The target is a PPOX class F420-dependent oxidoreductase from a Gammaproteobacteria bacterium.

Target sequence: MDINARYISFRTFRRSGIAVDTPVWFASVDPDSHYLFSAADAGKVKRVKNSSTAQMATCDMRGGTLGLWHDCHAYVVLDSAETNIAYALLTRKYGWQMRFTNFFSRLSGRINQRAVIRLESGK

Starting nanobody, numbered sequentially rather than by an antibody scheme: QVQLQESGGGLVQPGGSLRLSCAASGSISKSYVFGWYRQPPGKQREWVATITYQGDTLYADSVKGRFAISRDNAKNTVYLQMNDLKPEDTAVYYCNALRRGRHSWGQGTQVTVSS

Folding the sequences together gives this model.
Amino acid sequence: MDINARYISFRTFRRSGIAVDTPVWFASVDPDSHYLFSAADAGKVKRVKNSSTAQMATCDMRGGTLGLWHDCHAYVVLDSAETNIAYALLTRKYGWQMRFTNFFSRLSGRINQRAVIRLESGK
Amino acid sequence: QVQLQESGGGLVQPGGSLRLSCAASGSISKSYVFGWYRQPPGKQREWVATITYQGDTLYADSVKGRFAISRDNAKNTVYLQMNDLKPEDTAVYYCNALRRGRHSWGQGTQVTVSS
């Protein structure tokens, strides 16, 4: 998977087996390990808590221009140290866009926290 | 599994400098993200700096511009150069290795600024 791409389509599955695809920002530690973030109450977070099975493919901002689908496992990051690393990597990759998003989250006084998800490529 | 051993801590006056070292041994992988954390007296452990295998560096706002993390992959050693030290930097400093959600920690080295 091209780790220099701007977006991935993150595929999670409902209990019914129906795939739900969402385009997301991501930052990579290495070619097999990636981080993304989401609202803590988002459907993708709920689905990851139910099952780690997921898929990912590079895409454009709207989820089009899909690359090849890769199998992965997704885990909600609970550790504050790992969360900080994930946000730092995301901020380095997305720069002012990430800072802008963070500024509005703080200004709005949001009650819900974000969740960080780690993606690990399948073996 | 990776094993970590810190060294270089000590007593220093405000404005001074120290260089911490962290020797890594055992099973080492390019997937490891190394970092420094610190635990000030009576406070929770906090993140200080991170370095990837490729040499990307990340810093907490409180130390940016004063501290520099580096690594020597041939020696499997991670460094933290701490300049312009302040009393607020007093803490036990821990080396950390992170891979696939798992942390490995060193024993810690004490840094005391002003006494």
């Amino acid at each position: 998977m091209d780790i220099n791409a701007r977006y991935i389509s993150f595929r999670t599955f409902r209990r019914s087996g129906i795939a739900v695809d969402t385009p997301v920002w991501f930052a990579s530690v290495d070619p097999d390990s990636h981080y993304l973030f989401s609202a803590a109450d988002a459907g993708k977070v709920k689905r990851v808590k139910n099952s780690s099975t997921a898929q990912m493919a590079t895409c454009d901002m709207r989820g089009g221009t899909l690359g090849l689908w890769h199998d992965c496992h997704a885990y909600v990051v609970l550790d504050s140290a790992e969360t900080n690393i994930a946000y730092a990597l995301l901020t380095r990759k997305y720069g002012w866009q990430m800072r802008f998003t963070n500024f509005f989250s703080r200004l709005s006084g949001r009650i819900n926290q974000r969740a960080v998800i780690r993606l690990e490529s399948g073996k | 599994q990776v094993q970590l051993q810190e060294s270089g801590g000590g007593l220093v006056q405000p404005g001074g400098s120290l260089r911490l070292s962290c020797a890594a041994s055992g099973s080492i992988s390019k997937s490891y993200v190394f970092g420094w954390y610190r635990q000030p007296p009576g406070k929770q452990r906090e993140w200080v700096a991170t370095i990837t295998y490729q040499g990307d560096t990340l810093y907490a706002d409180s130390v940016k511009g004063r501290f520099a993390i580096s690594r020597d992959n041939a020696k499997n050693t991670v460094y933290l150069q701490m300049n312009d030290l302040k009393p607020e930097d007093t803490a036990v400093y821990y080396c950390n290795a992170l891979r696939r959600g798992r942390h490995s920690w060193g024993q810690g080295t004490q840094v005391t600024v002003s006494s």

All structures and binding effects described here are computed, and none is measured.

The first step is Q54Y, in CDR2, which on this prediction would make binding stronger. The binder's Gln54 only grazes target Val29. Tyr54 lies against target Ile3 and the stretch from Ser28 to Pro31, and hydrogen bonds to the backbone of Asp30. Binder Thr52 and Tyr53 also settle onto this stretch, although Ser31 loses its hydrogen bond to target Asp30. The broad ring probably helps seat CDR2 where the target's strand runs into a loop. This variant becomes the template, the best design so far, on which further substitutions are made.

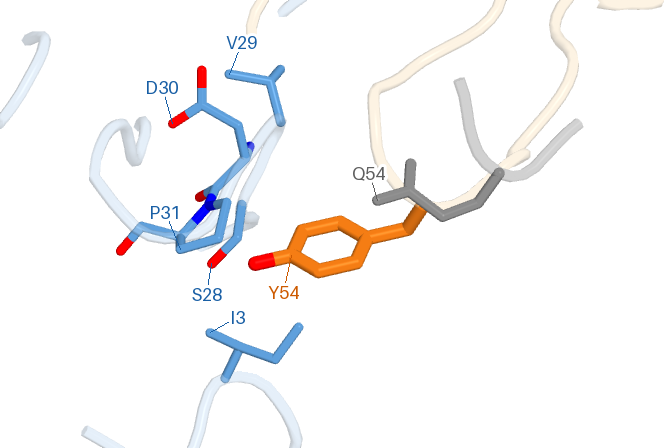
Q54Y beside target Ile3 and Ser28 to Pro31, with the old side chain gray, the new one orange and target residues blue. Dashes in these pictures mark polar contacts in a single prediction; only those that persist from model to model count as bonds in the text.

Next is S31K, in CDR1, and this variant is predicted to be a stronger binder than the template. The binder's Ser31 scarcely reaches target Asp30, whereas Lys31 rests against it and forms a salt bridge with Asp32. Longer reach, positive charge or both may suit this acidic loop. Lys31 is carried forward.

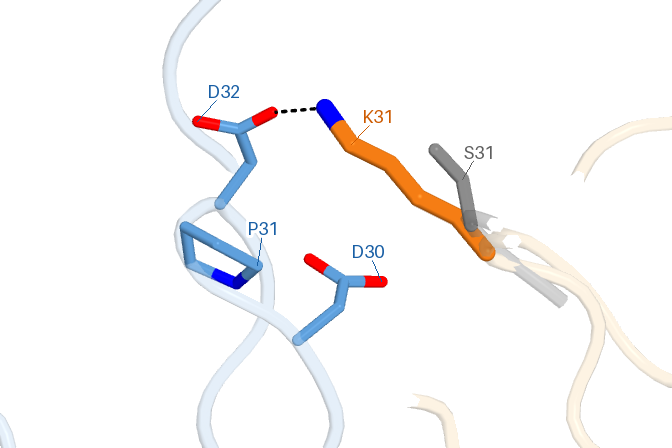
S31K with target Asp30, Pro31 and Asp32.

The combination of K31S, Y54L and H103S is likely, relative to the template, to be detrimental to binding. Binder Ser31 trades the salt bridge with target Asp32 for a hydrogen bond to Asp30. Leu54 loses touch with target Pro31 and has no hydroxyl to offer the Asp30 backbone. In CDR3, Ser103 gives up the histidine's contact with target Asp79. Any of these losses could contribute, and the template stands.

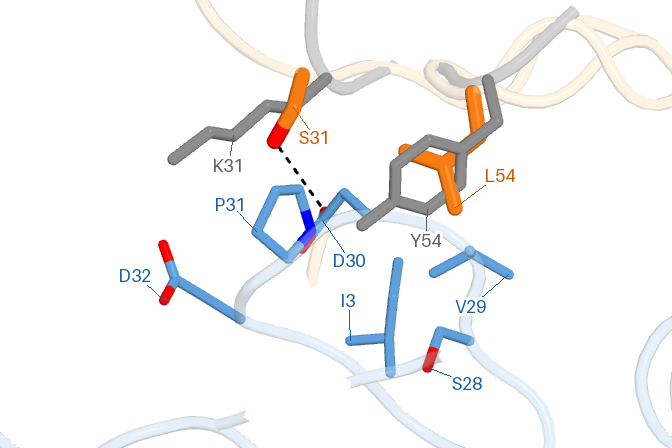
Y54L and K31S with target Ile3 and Ser28 to Asp32.

Together, Y53S, R100V and H103F would, on this prediction, make binding stronger. Binder Ser53 hydrogen bonds to the backbone of target Val29, including a bond between the two main chains. Val100 keeps the arginine's contact with target Glu120 but drops its hydrogen bond to the Ser121 backbone. Phe103 exchanges a hydrogen bond to target Asp79 for wider packing, from Asp79 to Ala81, Glu82 and Ile85 on the adjoining helix.

The binder's framework also engages that helix, with Tyr37 bonding to the Ala81 backbone and Trp47 meeting Asn84 and Ala88. Binder Lys31 and Leu98 stop packing against target Asp30 and Glu82, respectively. A better fit to both strand and helix is a plausible explanation, but no single substitution can take the credit. All three enter the template.

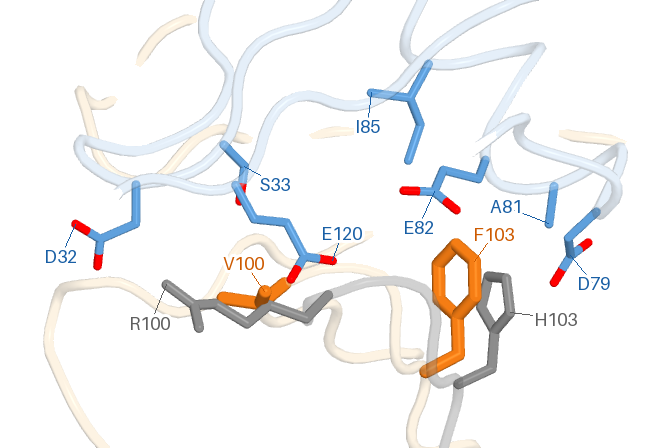
R100V and H103F with target residues including Asp79, Ala81, Glu82, Ile85 and Glu120.

The Y54D variant is predicted to be a far weaker binder than the template. It cannot be placed reliably on the target, so its contacts are unknown. Aspartate removes the ring that covers target Ile3 and Ser28 to Pro31, and would bring a negative charge close to Asp30. Both effects probably hurt, and Tyr54 stays.

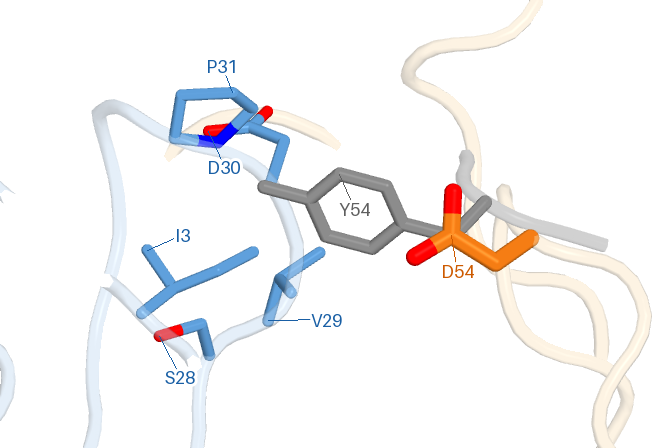
Y54D with target Ile3 and Ser28 to Pro31.

K30S, in CDR1, is likely to be neutral for binding. Neither lysine nor serine at this binder position makes a lasting contact with the target, so being next to an interface residue need not make a position important. The template keeps Lys30.

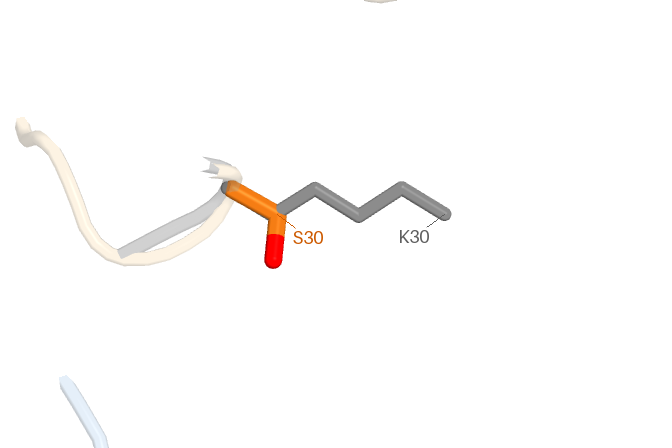
K30S, with no target residue close enough to be drawn.

On this prediction, T50D, D56N and L58T together would make binding much weaker. The variant has no dependable bound arrangement, but the template shows what is at stake in CDR2. Binder Thr50 touches target Ile85, Asp56 pairs with target Arg92, and Leu58 lies on target Ala88, Leu89 and Arg92. A charge beside isoleucine, a neutralized salt bridge partner and a smaller, more polar side chain could each loosen the hold on this helix. None is kept.

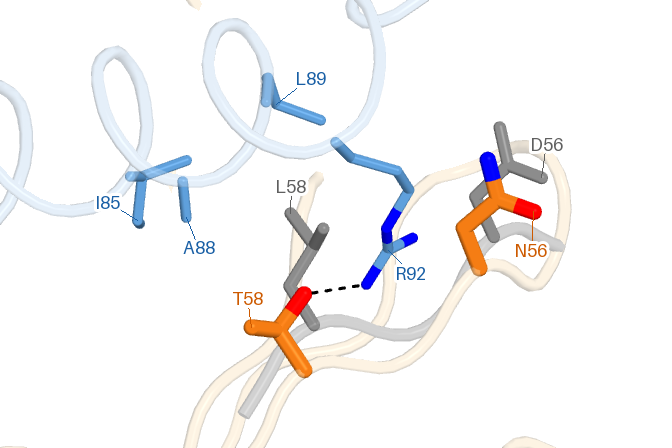
L58T and D56N with target Ile85, Ala88, Leu89 and Arg92.

The T57V variant is expected to bind about as well as the template. Binder residue 57 hydrogen bonds to target Arg92 through its backbone, which valine does just as threonine does. The side-chain hydroxyl therefore seems dispensable. With nothing gained, Thr57 remains.

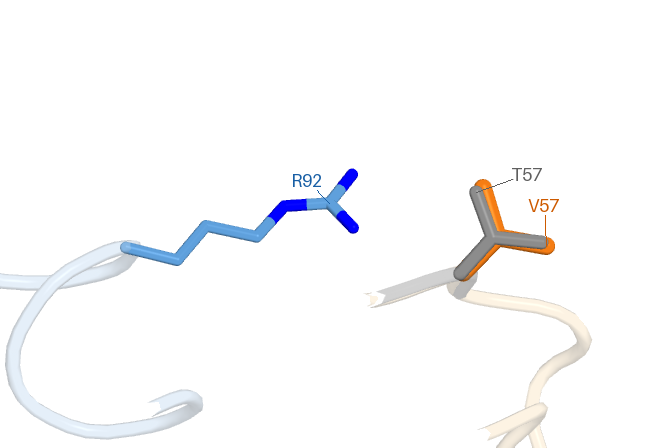
T57V with target Arg92.

S53G is likely to be strongly detrimental to binding. Binder Ser53 bonds to the backbone of target Val29 and touches Asp30, while Gly53 holds no stable contact. Binder Tyr37, Trp47 and Thr52 lose interactions too, though Leu98 regains target Glu82. Glycine has the backbone atoms needed for the main-chain bond, so its flexibility, along with the missing side chain, may be what unsettles the loop. Ser53 is retained.

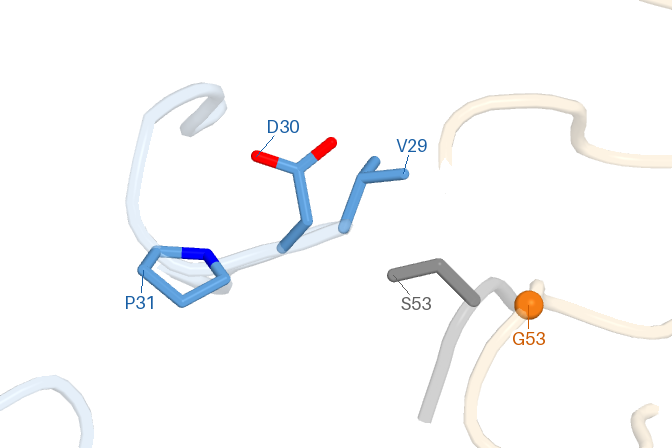
S53G with target Val29, Asp30 and Pro31.

K31N would leave predicted binding about the same. The binder loses its salt bridge with target Asp32, and Asn31 leans on target Pro31 instead. A positive charge thus appears unnecessary here in the present template, perhaps because another contact with the same loop can stand in for it. Lys31 stays.

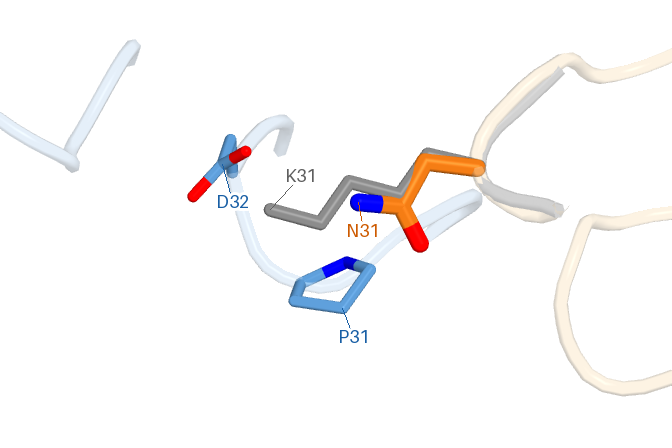
K31N with target Pro31 and Asp32.

The variant carrying Y54H, L58P and V100I is computed to bind much like the template. Binder His54 still covers target Ile3, Ser28 and Val29, but no longer engages Asp30 or Pro31. Pro58 meets the same helix residues as leucine, and Ile100 stays on target Glu120. Binder Thr52 gains target Leu89 as Thr50 leaves Ile85. Keeping an aromatic ring and nonpolar packing may be enough, although gains and losses could also cancel. The template is unchanged.

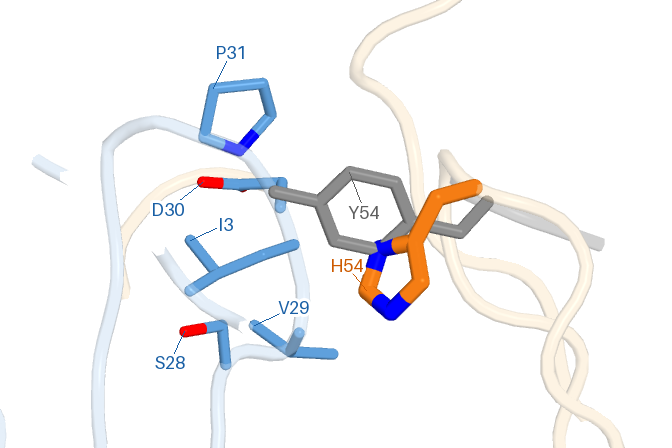
Y54H with target Ile3 and Ser28 to Pro31.

D56E, L58I and G101E together are likely to be very harmful to binding. No trustworthy model of the complex emerges. The first two substitutions conserve chemistry but alter reach and branching beside target Arg92. The third puts an acid in CDR3 where binder Gly101 just brushes target Glu82 and Arg118. Poor fit on the helix, crowding or repulsion from Glu82 could be responsible, and the set is dropped.

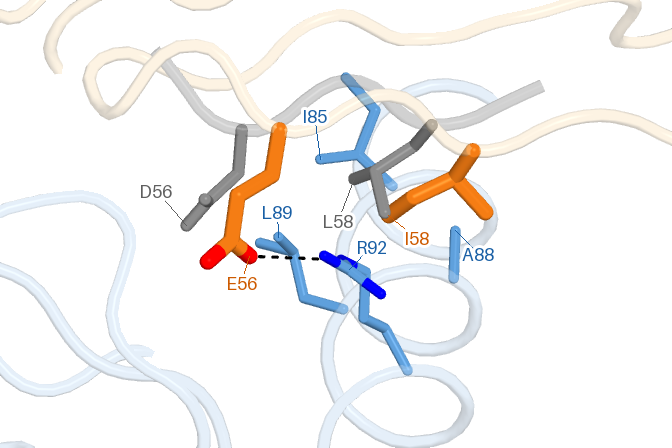
L58I and D56E with target Ile85, Ala88, Leu89 and Arg92.

On this prediction, Y54L, T57L and F103S would make binding weaker. Binder Leu54 loses target Ile3, Ser28 and the hydrogen bond to Asp30, and Leu57 loses the backbone bond to target Arg92. Ser103 hydrogen bonds to target Asp79 but leaves the helix surface that phenylalanine covers. Other contacts shift as well: binder Ser53 loses its main-chain bond with target Val29, and binder Asp61 gains a salt bridge with target Arg99. The new polar contacts apparently fail to offset the losses, and the template stands.

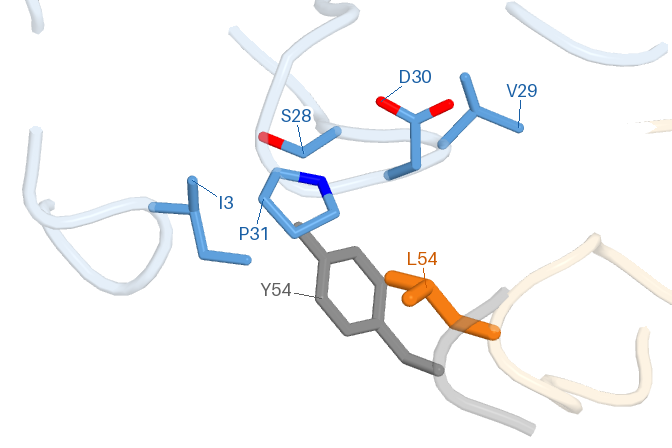
Y54L with target Ile3 and Ser28 to Pro31.

The variant with S53L, T57G and L58F is predicted to be a much weaker binder than the template. Its position on the target is uncertain. In the binder, Leu53 might crowd the close approach to target Val29, Gly57 might loosen the backbone that bonds to target Arg92, and Phe58 might be too bulky against the helix. This step cannot separate those possibilities, and none of the three is adopted.

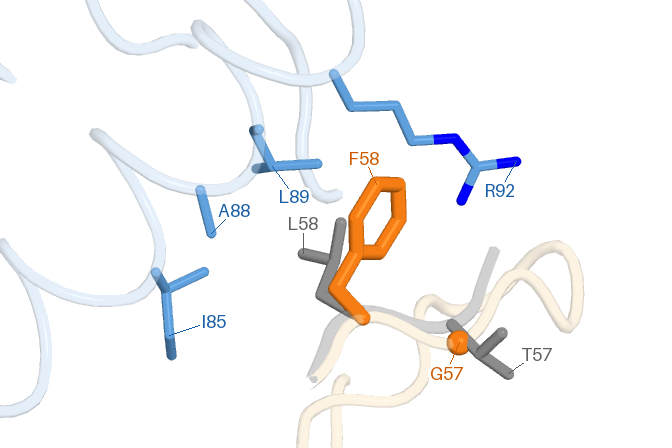
L58F and T57G, laid onto the template's pose, with target Ile85, Ala88, Leu89 and Arg92.

G101D is likely, relative to the template, to be severely detrimental to binding. Binder Gly101 hardly meets target Glu82 and Arg118, and the variant yields no reliable complex, so the contacts do not explain the result. CDR3 may need a backbone shape that favors glycine, or there may be no room for an acid near Glu82. By analogy, G101E could account for much of the earlier loss seen with D56E and L58I. Gly101 stays.

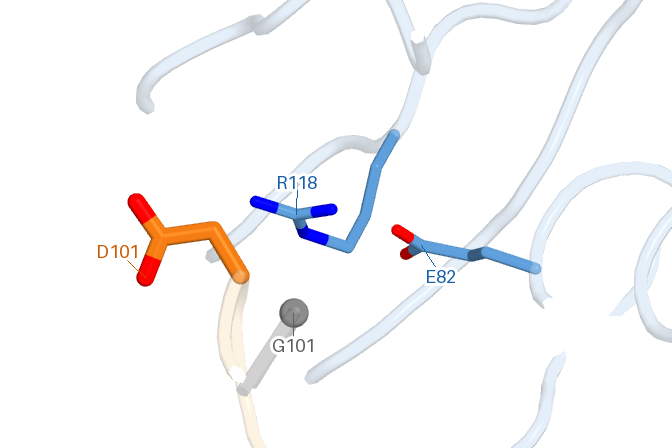
G101D with target Glu82 and Arg118.

Y54L on its own would make predicted binding far weaker. Binder Leu54 still touches target Ser28 to Pro31, but loses Ile3 and the hydrogen bond to the Asp30 backbone. Binder Ser53 loses its main-chain bond, and Tyr37 and Trp47 lose helix interactions, while Lys31 and Leu98 pick up some packing. Since histidine is tolerated in combination without the Asp30 bond, a flat ring seems to matter more than hydrophobicity alone. Both earlier combinations containing Y54L suffer less, a warning that effects need not add up. Tyr54 is kept.

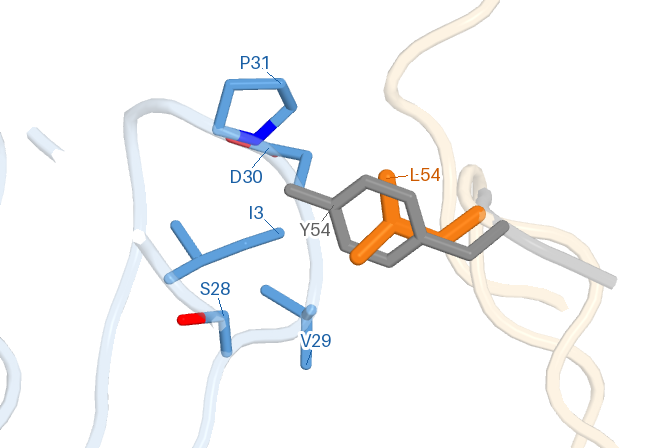
Y54L beside target Ile3, Ser28, Val29, Asp30 and Pro31.

The variant combining S53V, D56K and L98F is expected to be a far weaker binder than the template. No bound structure can be assigned with confidence. Binder Lys56 would face target Arg92 with a like charge in place of a salt bridge, and branched Val53 could hinder backbone pairing with target Val29. Phe98 adds bulk where leucine only skims target Tyr35, Glu82 and Ile85. The share of each is unknown, and the set is discarded.

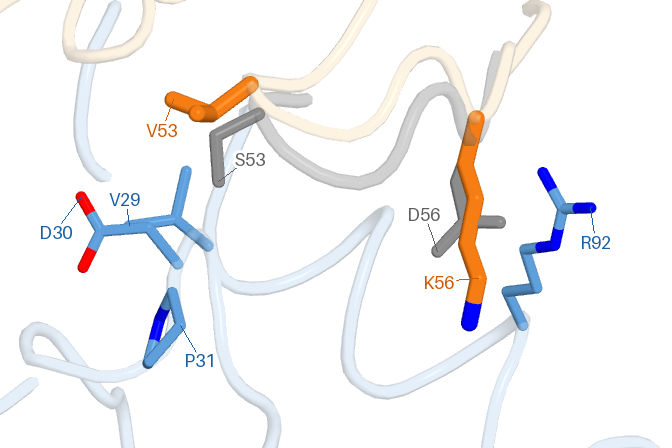
S53V and D56K with target Val29, Asp30, Pro31 and Arg92.

The best design overall carries S31K, Y53S, Q54Y, R100V and H103F. It is predicted to bind far better than the starting nanobody, and its interface is modelled with confidence.

Final sequence: QVQLQESGGGLVQPGGSLRLSCAASGSISKKYVFGWYRQPPGKQREWVATITSYGDTLYADSVKGRFAISRDNAKNTVYLQMNDLKPEDTAVYYCNALRVGRFSWGQGTQVTVSS

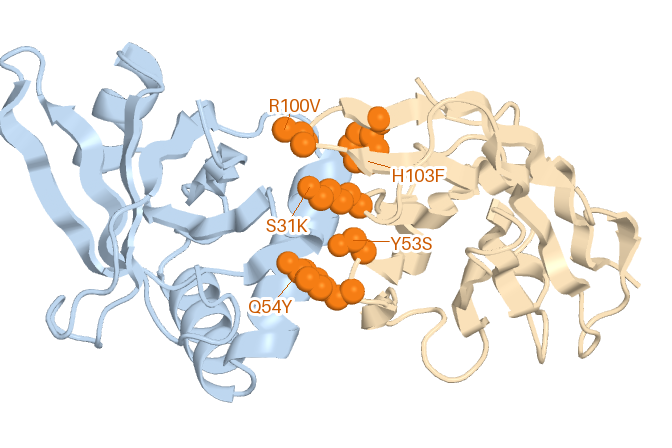
The final complex, with the target pale blue, the binder pale orange and the side chains that differ from the start as orange spheres.

The predictions favor a binder that holds two main surfaces of this target. The first is the strand and acidic loop from Ser28 to Asp32, together with Ile3. Here binder position 54 does best with an aromatic ring, and tyrosine has the clearest support. Serine at 53 allows backbone pairing with target Val29, which binder Val33 and Thr52 also touch. Binder Lys31 and Arg99 complement the loop's negative charge, although asparagine serves about equally at 31.

The second surface runs from target Asp79 along the helix to Arg92. The favored design covers it with binder Tyr37, Trp47, Thr50, Leu58, Phe103 and Trp105, and pairs Asp56 with target Arg92. This suggests largely aromatic and nonpolar packing with an acid at one end, though the evidence comes from modelled contacts and combined substitutions. Off to the side, a nonpolar residue at binder position 100 is enough to keep contact with target Glu120.

The predictions tolerate serine at binder position 30 and valine at 57. They argue against leucine or aspartate at 54, glycine at 53 and aspartate in place of Gly101. Less certainly, they also discourage removing the negative charge at 56 or placing small polar side chains against the nonpolar face of the helix.